# Side-chain swaps in a minibinder against a BlaI/MecI/CopY regulator

The target is a transcriptional regulator of the BlaI/MecI/CopY family. Its site is mostly helical, with nonpolar side chains bordered by charged ones.

Target sequence: MSNLPQISEAEFEVMKIVWKHAPISTTEITDKLLQTTSWSPKTIQTLIKRLVTKGALTYEKQSRVFVYTPVVKESEYIGQESNSFLKRYYNGDITAMLSAYIENGRLSETDIDTLRSLLSKRSKKGGN

Starting binder, with 66 residues and three helices: SPESDLDTGFGRQFFKAFRQNLRDLAEAEEEGEDDDATIAALRAFFEEQFGDNADEAIDALDRILN

In silico complex, binder last:
Amino acid sequence: MSNLPQISEAEFEVMKIVWKHAPISTTEITDKLLQTTSWSPKTIQTLIKRLVTKGALTYEKQSRVFVYTPVVKESEYIGQESNSFLKRYYNGDITAMLSAYIENGRLSETDIDTLRSLLSKRSKKGGN
Amino acid sequence: SPESDLDTGFGRQFFKAFRQNLRDLAEAEEEGEDDDATIAALRAFFEEQFGDNADEAIDALDRILN
């Protein structure tokens, strides 16, 4: 049973605002995203509502306004999501995940050459 | 249904970060960064993503690419 909500790319942009500025009101979240995106206020309010429904945000009433805080810290989200993804799709097998990523052409040949170069230098790191 | 409703951001964020990290390391090598520093930076990236599994991830990459 996972406590980590699955967050879309658009929802993640909302979370970045909340992680940086929490506790933060609906109006403040909306104003900040309007300055940096082409999204409508209605879209932003829908994303906030979805994040609350998913359990990624919680809120409390302060003087008749809702103020939001994230349920999970950004650092915990990254670590928990990484491990949950690994467990869900690759049975915790990091080798299988990395093999699939590379075999599906997700790295360019230039990126692979960089990685091989770095790894060949690492072979001297295990001590004398 | 739209992928934004059912998708997690982790896969895209990880792959984007990994590719950017490799490009940053390649640039650092061109600027004369020490080999030990660039290897340590790669390890630090995996420590941020996978914690104690970082060395396992690097060992796995070595096996996959060799």

All structures and binding outcomes here are computed, not measured. Each round makes swaps in the reference, the best binder so far.

## Round 1

With tyrosine in place of Leu61 and tryptophan in place of Leu65, does the binder become less sticky?

Prediction: Yes, less sticky. In helix 3, Leu61 rests against target Leu98 and Leu115, and Leu65 against Ile102 and Leu115. Larger rings may crowd this patch, but the variant cannot be placed reliably.

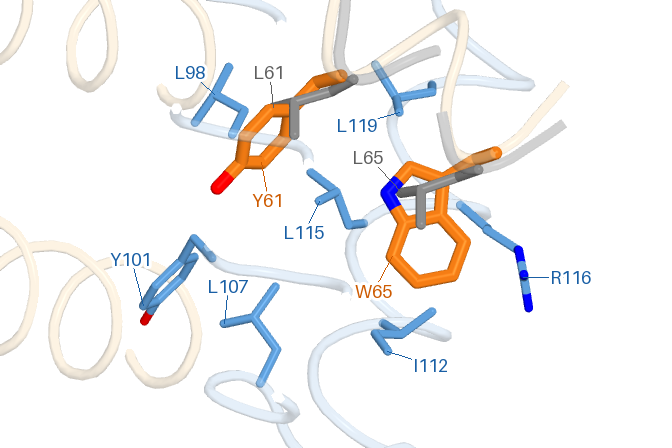
Tyrosine for Leu61 and tryptophan for Leu65, overlaid on the earlier pose (old gray, new orange), with target Leu98, Leu115 and Arg116 in blue. Dashes in these pictures mark polar contacts in a single prediction; the text counts only contacts that most of the models share.

## Round 2

Is a variant with leucine in place of Asp5 and glutamine in place of Leu42 worth synthesizing for tighter binding?

Prediction: Probably not; binding looks unchanged. Loop residue Leu5 reaches target Tyr89, and Gln42 in helix 2 settles against target Leu118. Losses elsewhere, including binder Arg12's salt bridge to target Glu9, may offset these gains.

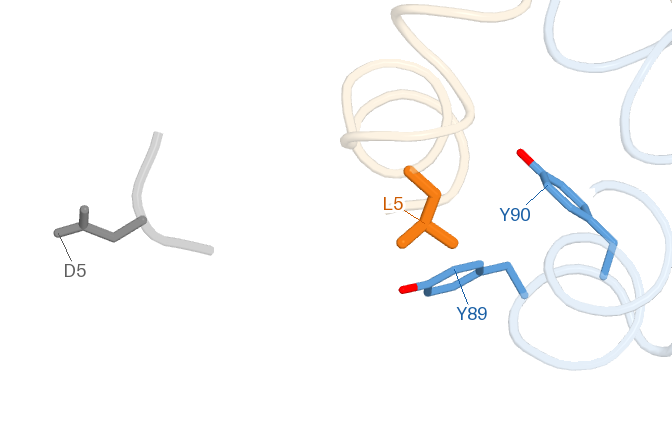
Leucine for Asp5 near target Tyr89 and Tyr90, with the old binder overlaid on the new pose.

## Round 3

Alanine in place of Leu42: keep, cut, or indifferent?

Prediction: Indifferent; binding is flat. The leucine only grazes target Leu115 and Leu118, and alanine sits against Leu118, so bulk seems unnecessary here.

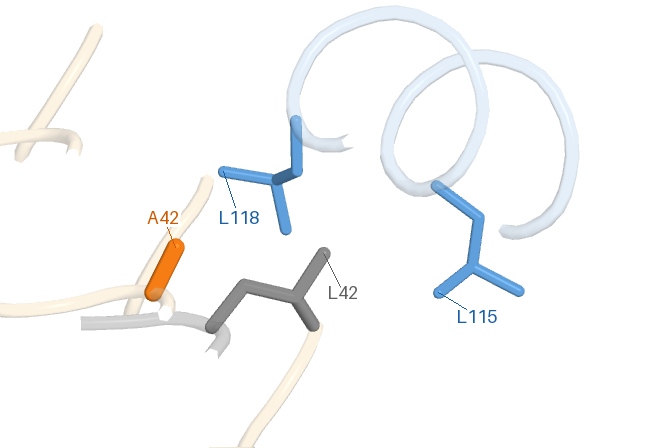
Alanine for Leu42, beside target Leu115 and Leu118.

## Round 4

Does tryptophan in place of Thr38 make the binder less sticky?

Prediction: Yes, binding weakens. This helix 2 threonine lightly brushes target Leu118. Tryptophan may be too large for the space, though without a dependable pose that remains an inference.

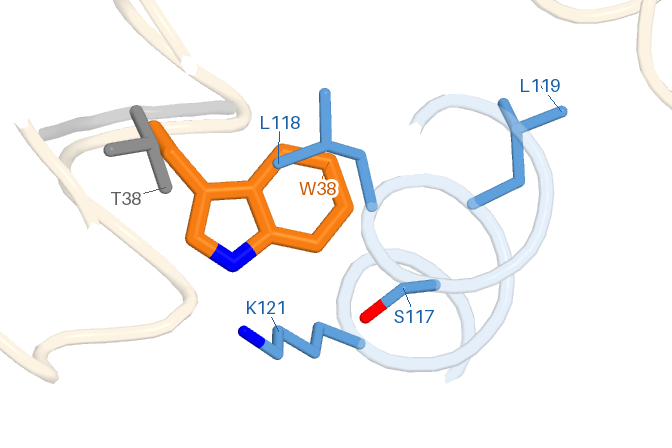
Tryptophan for Thr38, overlaid on the earlier pose, near target Leu118 and Lys121.

## Round 5

For tighter binding, is it worth putting tyrosine in place of Arg12 and isoleucine in place of Thr38?

Prediction: Probably not; binding looks similar. In helix 1, Tyr12 gives up the salt bridge to target Glu9, which appears dispensable here. Ile38, like threonine, only skims target Leu118.

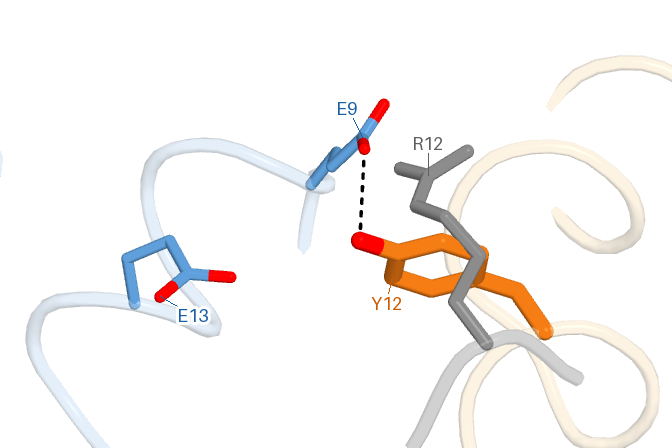
Tyrosine for Arg12, near target Glu9 and Glu13.

## Round 6

What is the call on glutamate in place of Asp7 with valine in place of Ile64?

Prediction: Cut; binding worsens. Loop residue Asp7 has no stable partner, whereas Ile64 in helix 3 nestles against target Leu98, Ser99 and Ile102. The shorter valine may leave a gap, but the pose is uncertain and neither swap is tested alone.

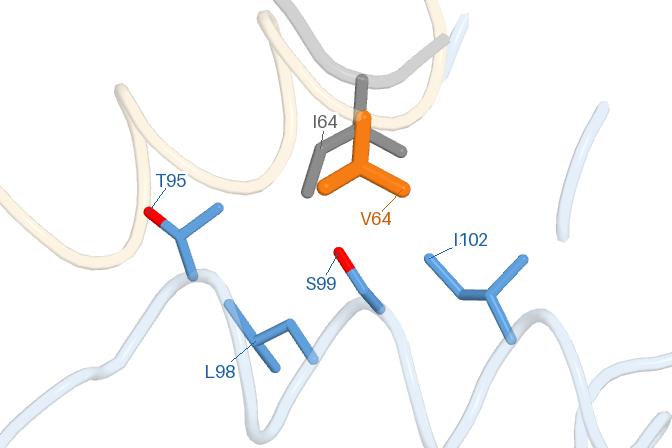
Valine for Ile64, with target Leu98, Ser99 and Ile102.

## Round 7

With isoleucine in place of Glu56, is the binder less sticky?

Prediction: No, about equally sticky. This helix 3 position trades packing against target Ile94 for a glancing touch on Thr95, and binder Arg63 loses its hydrogen bond to that threonine. Neither lost contact seems essential.

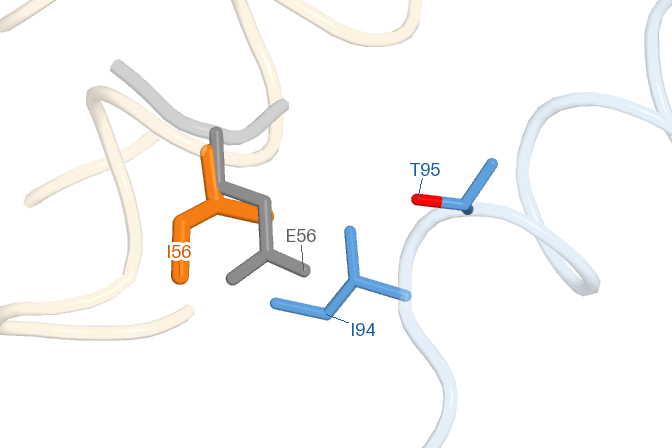
Isoleucine for Glu56, beside target Ile94 and Thr95.

## Round 8

Is the variant with tyrosine in place of Gln49 worth synthesizing?

Prediction: Yes, it likely binds better. Tyr49 in helix 2 preserves the backbone hydrogen bond to target Ser82 and adds packing against Ile78. Covering that nonpolar side chain with a ring plausibly explains the gain. This variant becomes the reference.

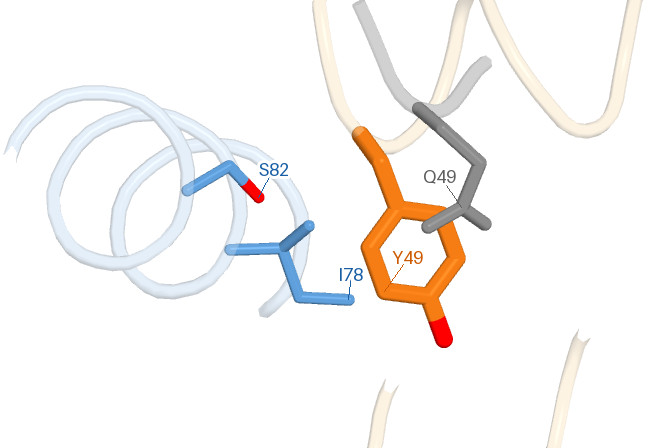
Tyrosine for Gln49, with target Ile78 and Ser82.

## Round 9

Serine in place of Asp5 and aspartate in place of Glu48: keep, cut, or indifferent?

Prediction: Indifferent; binding is flat. Ser5 meets target Phe85, Tyr89 and Tyr90, hydrogen bonding to the last. In helix 2, the shorter Asp48 withdraws from the like-charged target Glu74 but also loosens contact with Ile78, possibly an even trade.

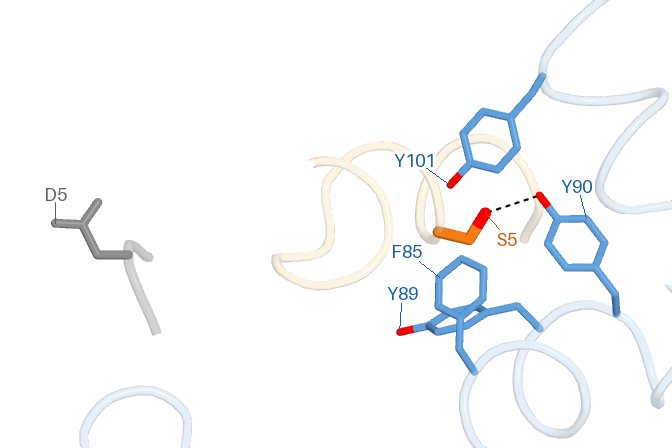
Serine for Asp5 near target Phe85, Tyr89 and Tyr90, with the old binder overlaid on the new pose.

## Round 10

Does histidine in place of Leu6 reduce stickiness?

Prediction: No, it stays about level. The loop leucine has no lasting contact, while histidine leans on target Tyr89. As at position 5, reaching this ring seems to add little.

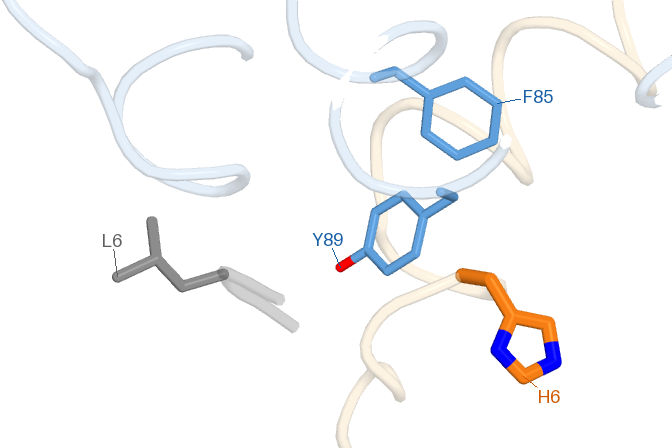
Histidine for Leu6 near target Phe85 and Tyr89, with the old binder overlaid on the new pose.

## Round 11

Is it worth making the binder with histidine in place of Phe10 and glutamine in place of Asp62?

Prediction: No, it probably binds worse. Phe10 in helix 1 covers target Glu81, Ser82 and Phe85; the smaller, more polar histidine retains only Phe85. Binder Tyr49 also loses its backbone hydrogen bond. Both residues at position 62 hydrogen bond to target Ser123, making histidine the likelier, though unproven, cause.

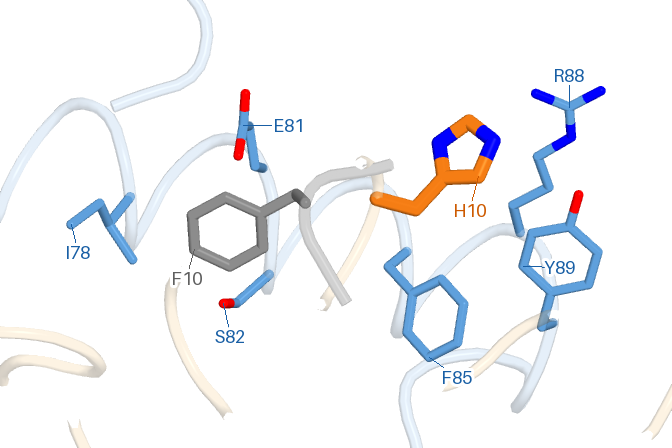
Histidine for Phe10, with target Glu81, Ser82 and Phe85.

## Round 12

What is the call on glutamine in place of Glu48?

Prediction: Indifferent; binding holds steady. Glutamine removes a negative charge near target Glu74 but scarcely reaches Ile78. Relieving that repulsion is apparently not enough.

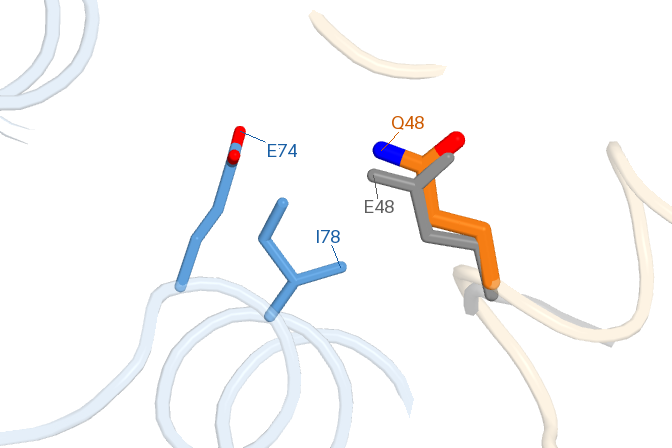
Glutamine for Glu48, beside target Glu74 and Ile78.

## Round 13

With glycine in place of Asp7 and arginine in place of Gln13, does the binder become less sticky?

Prediction: No, it becomes stickier. Arg13 in helix 1 maintains glutamine's packing against target Phe12 and adds salt bridges to Glu9 and Glu81. Position 7 has no steady partner either way, so arginine is the likelier contributor. Both swaps enter the reference.

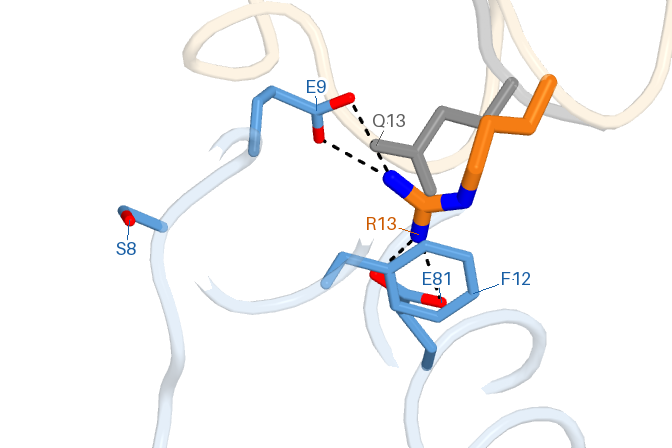
Arginine for Gln13, with target Glu9, Phe12 and Glu81.

## Round 14

Does the variant with leucine in place of Arg13 merit synthesis?

Prediction: No, it probably binds worse. Leucine still lies against target Phe12 but cannot pair with either glutamate. Although binder Arg12 picks up a bridge to target Glu9, positive charge seems more valuable at position 13.

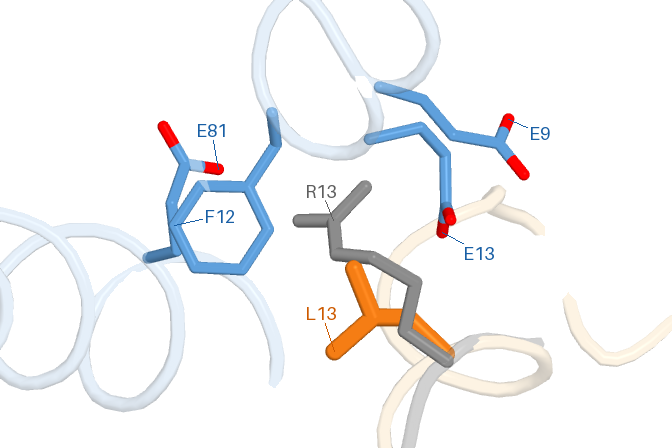
Leucine for Arg13, near target Glu9, Phe12 and Glu81.

## Round 15

Asparagine in place of both Arg13 and Ala26: keep, cut, or indifferent?

Prediction: Cut; binding worsens. Short, neutral Asn13 forfeits both salt bridges and most contact with target Phe12. Further along helix 1, Asn26 stays against target Thr114 and adds hydrogen bonds to it and Asp111, apparently too little to compensate.

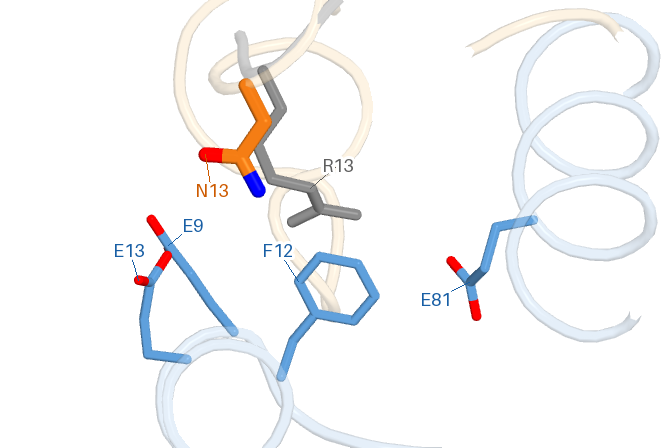
Asparagine for Arg13, with target Glu9, Phe12, Glu13 and Glu81.

## Round 16

Is the binder less sticky with proline in place of Glu3?

Prediction: No, about equally sticky. The loop glutamate has no consistent partner and proline merely brushes target Tyr90, suggesting a peripheral position.

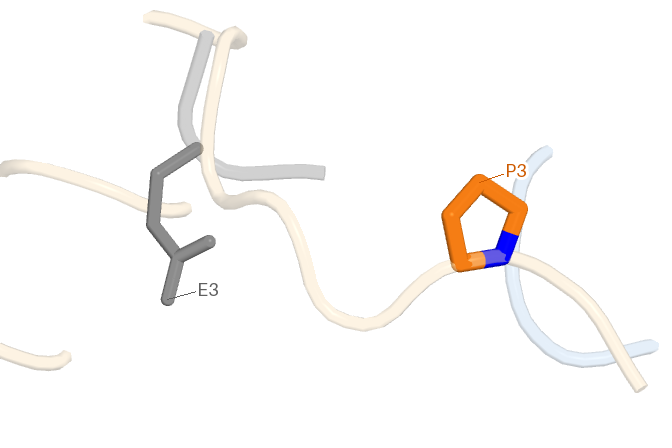
Proline for Glu3, with the old binder overlaid on the new pose and no target residue close enough to draw.

## Round 17

Is a variant with methionine in place of Arg19 and phenylalanine in place of Tyr49 worth synthesizing?

Prediction: No, it probably binds far worse. In helix 1, Met19 exchanges a hydrogen bond to target Tyr101 for packing against Leu107. Phe49 only grazes target Ile78 and Ser82, losing the backbone hydrogen bond. Each swap removes a polar link, so their shares of the loss are unclear.

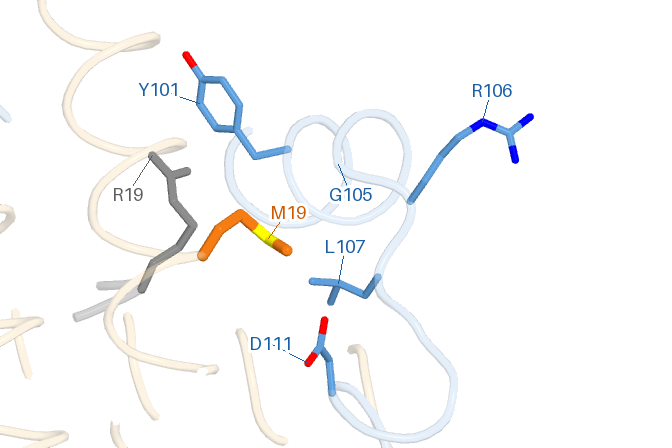
Methionine for Arg19, near target Tyr101 and Leu107.

## Round 18

What is the call on leucine in place of Thr38 with phenylalanine in place of Glu48?

Prediction: Keep; binding improves. Both old residues make only marginal contact. Leu38 now fits against target Leu118 and Lys121, and Phe48 against Glu74 and Ile78. Burying more nonpolar surface probably helps, though neither swap is isolated. Both join the reference.

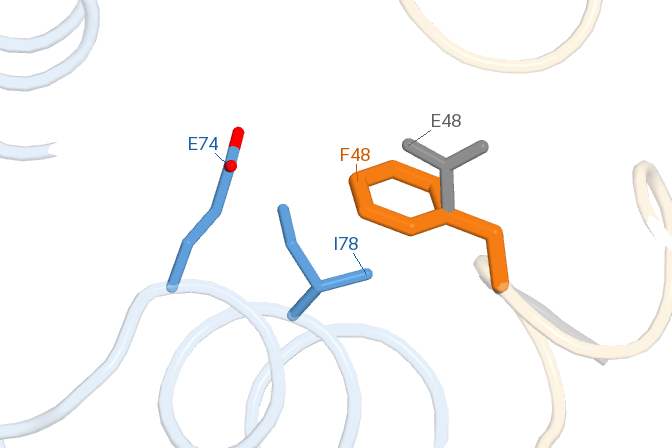
Phenylalanine for Glu48, beside target Glu74 and Ile78.

## Round 19

With tryptophan in place of both Phe48 and Glu56, does the binder become less sticky?

Prediction: No, about equally sticky. Trp48 retains target Glu74 and Ile78 and adds Ser75, while Trp56 leaves target Ile94 without finding another partner. The extra bulk brings no evident benefit.

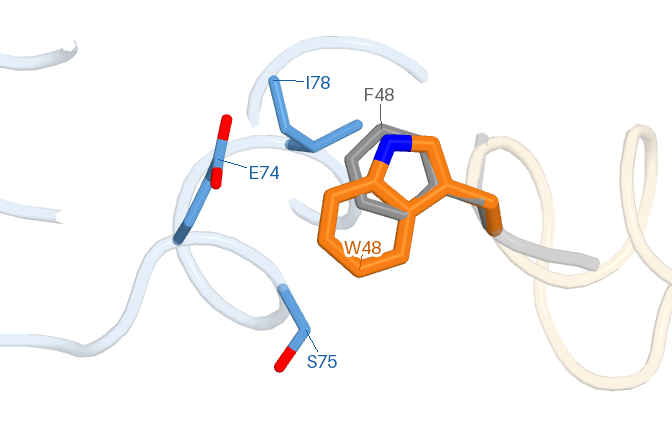
Tryptophan for Phe48, with target Glu74, Ser75 and Ile78.

## What does this target want from a binder?

The best design comes from round 18 and carries Gly7, Arg13, Leu38, Phe48 and Tyr49. It is predicted to bind far better than the start, with a confidently modelled interface.

Final sequence: SPESDLGTGFGRRFFKAFRQNLRDLAEAEEEGEDDDALIAALRAFFEFYFGDNADEAIDALDRILN

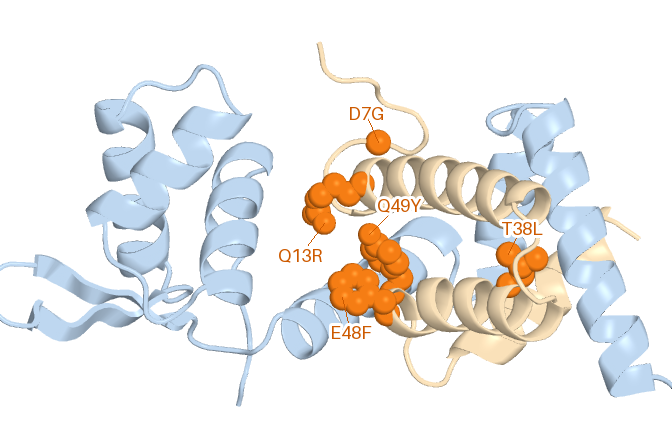
The final complex, target pale blue and binder pale orange, with side chains that differ from the start as orange spheres.

In binder helix 1, the predictions favor phenylalanine at 10 and arginine at 13, the latter bridging target Glu9 and Glu81. In helix 2, they favor tyrosine at 49 against target Ile78, plus leucine at 38 together with an aromatic ring at 48. In helix 3, they favor retaining Leu61, Ile64 and Leu65 on the target's nonpolar patch of Leu98, Ile102 and Leu115. Binder positions 3, 5, 6, 12, 42 and 56 appear tolerant.

The predictions argue against tryptophan at 38 and neutral residues at 13. On the evidence of paired swaps only, they also discourage large rings at 61 and 65, valine at 64, histidine at 10, and especially methionine at 19 combined with phenylalanine at 49.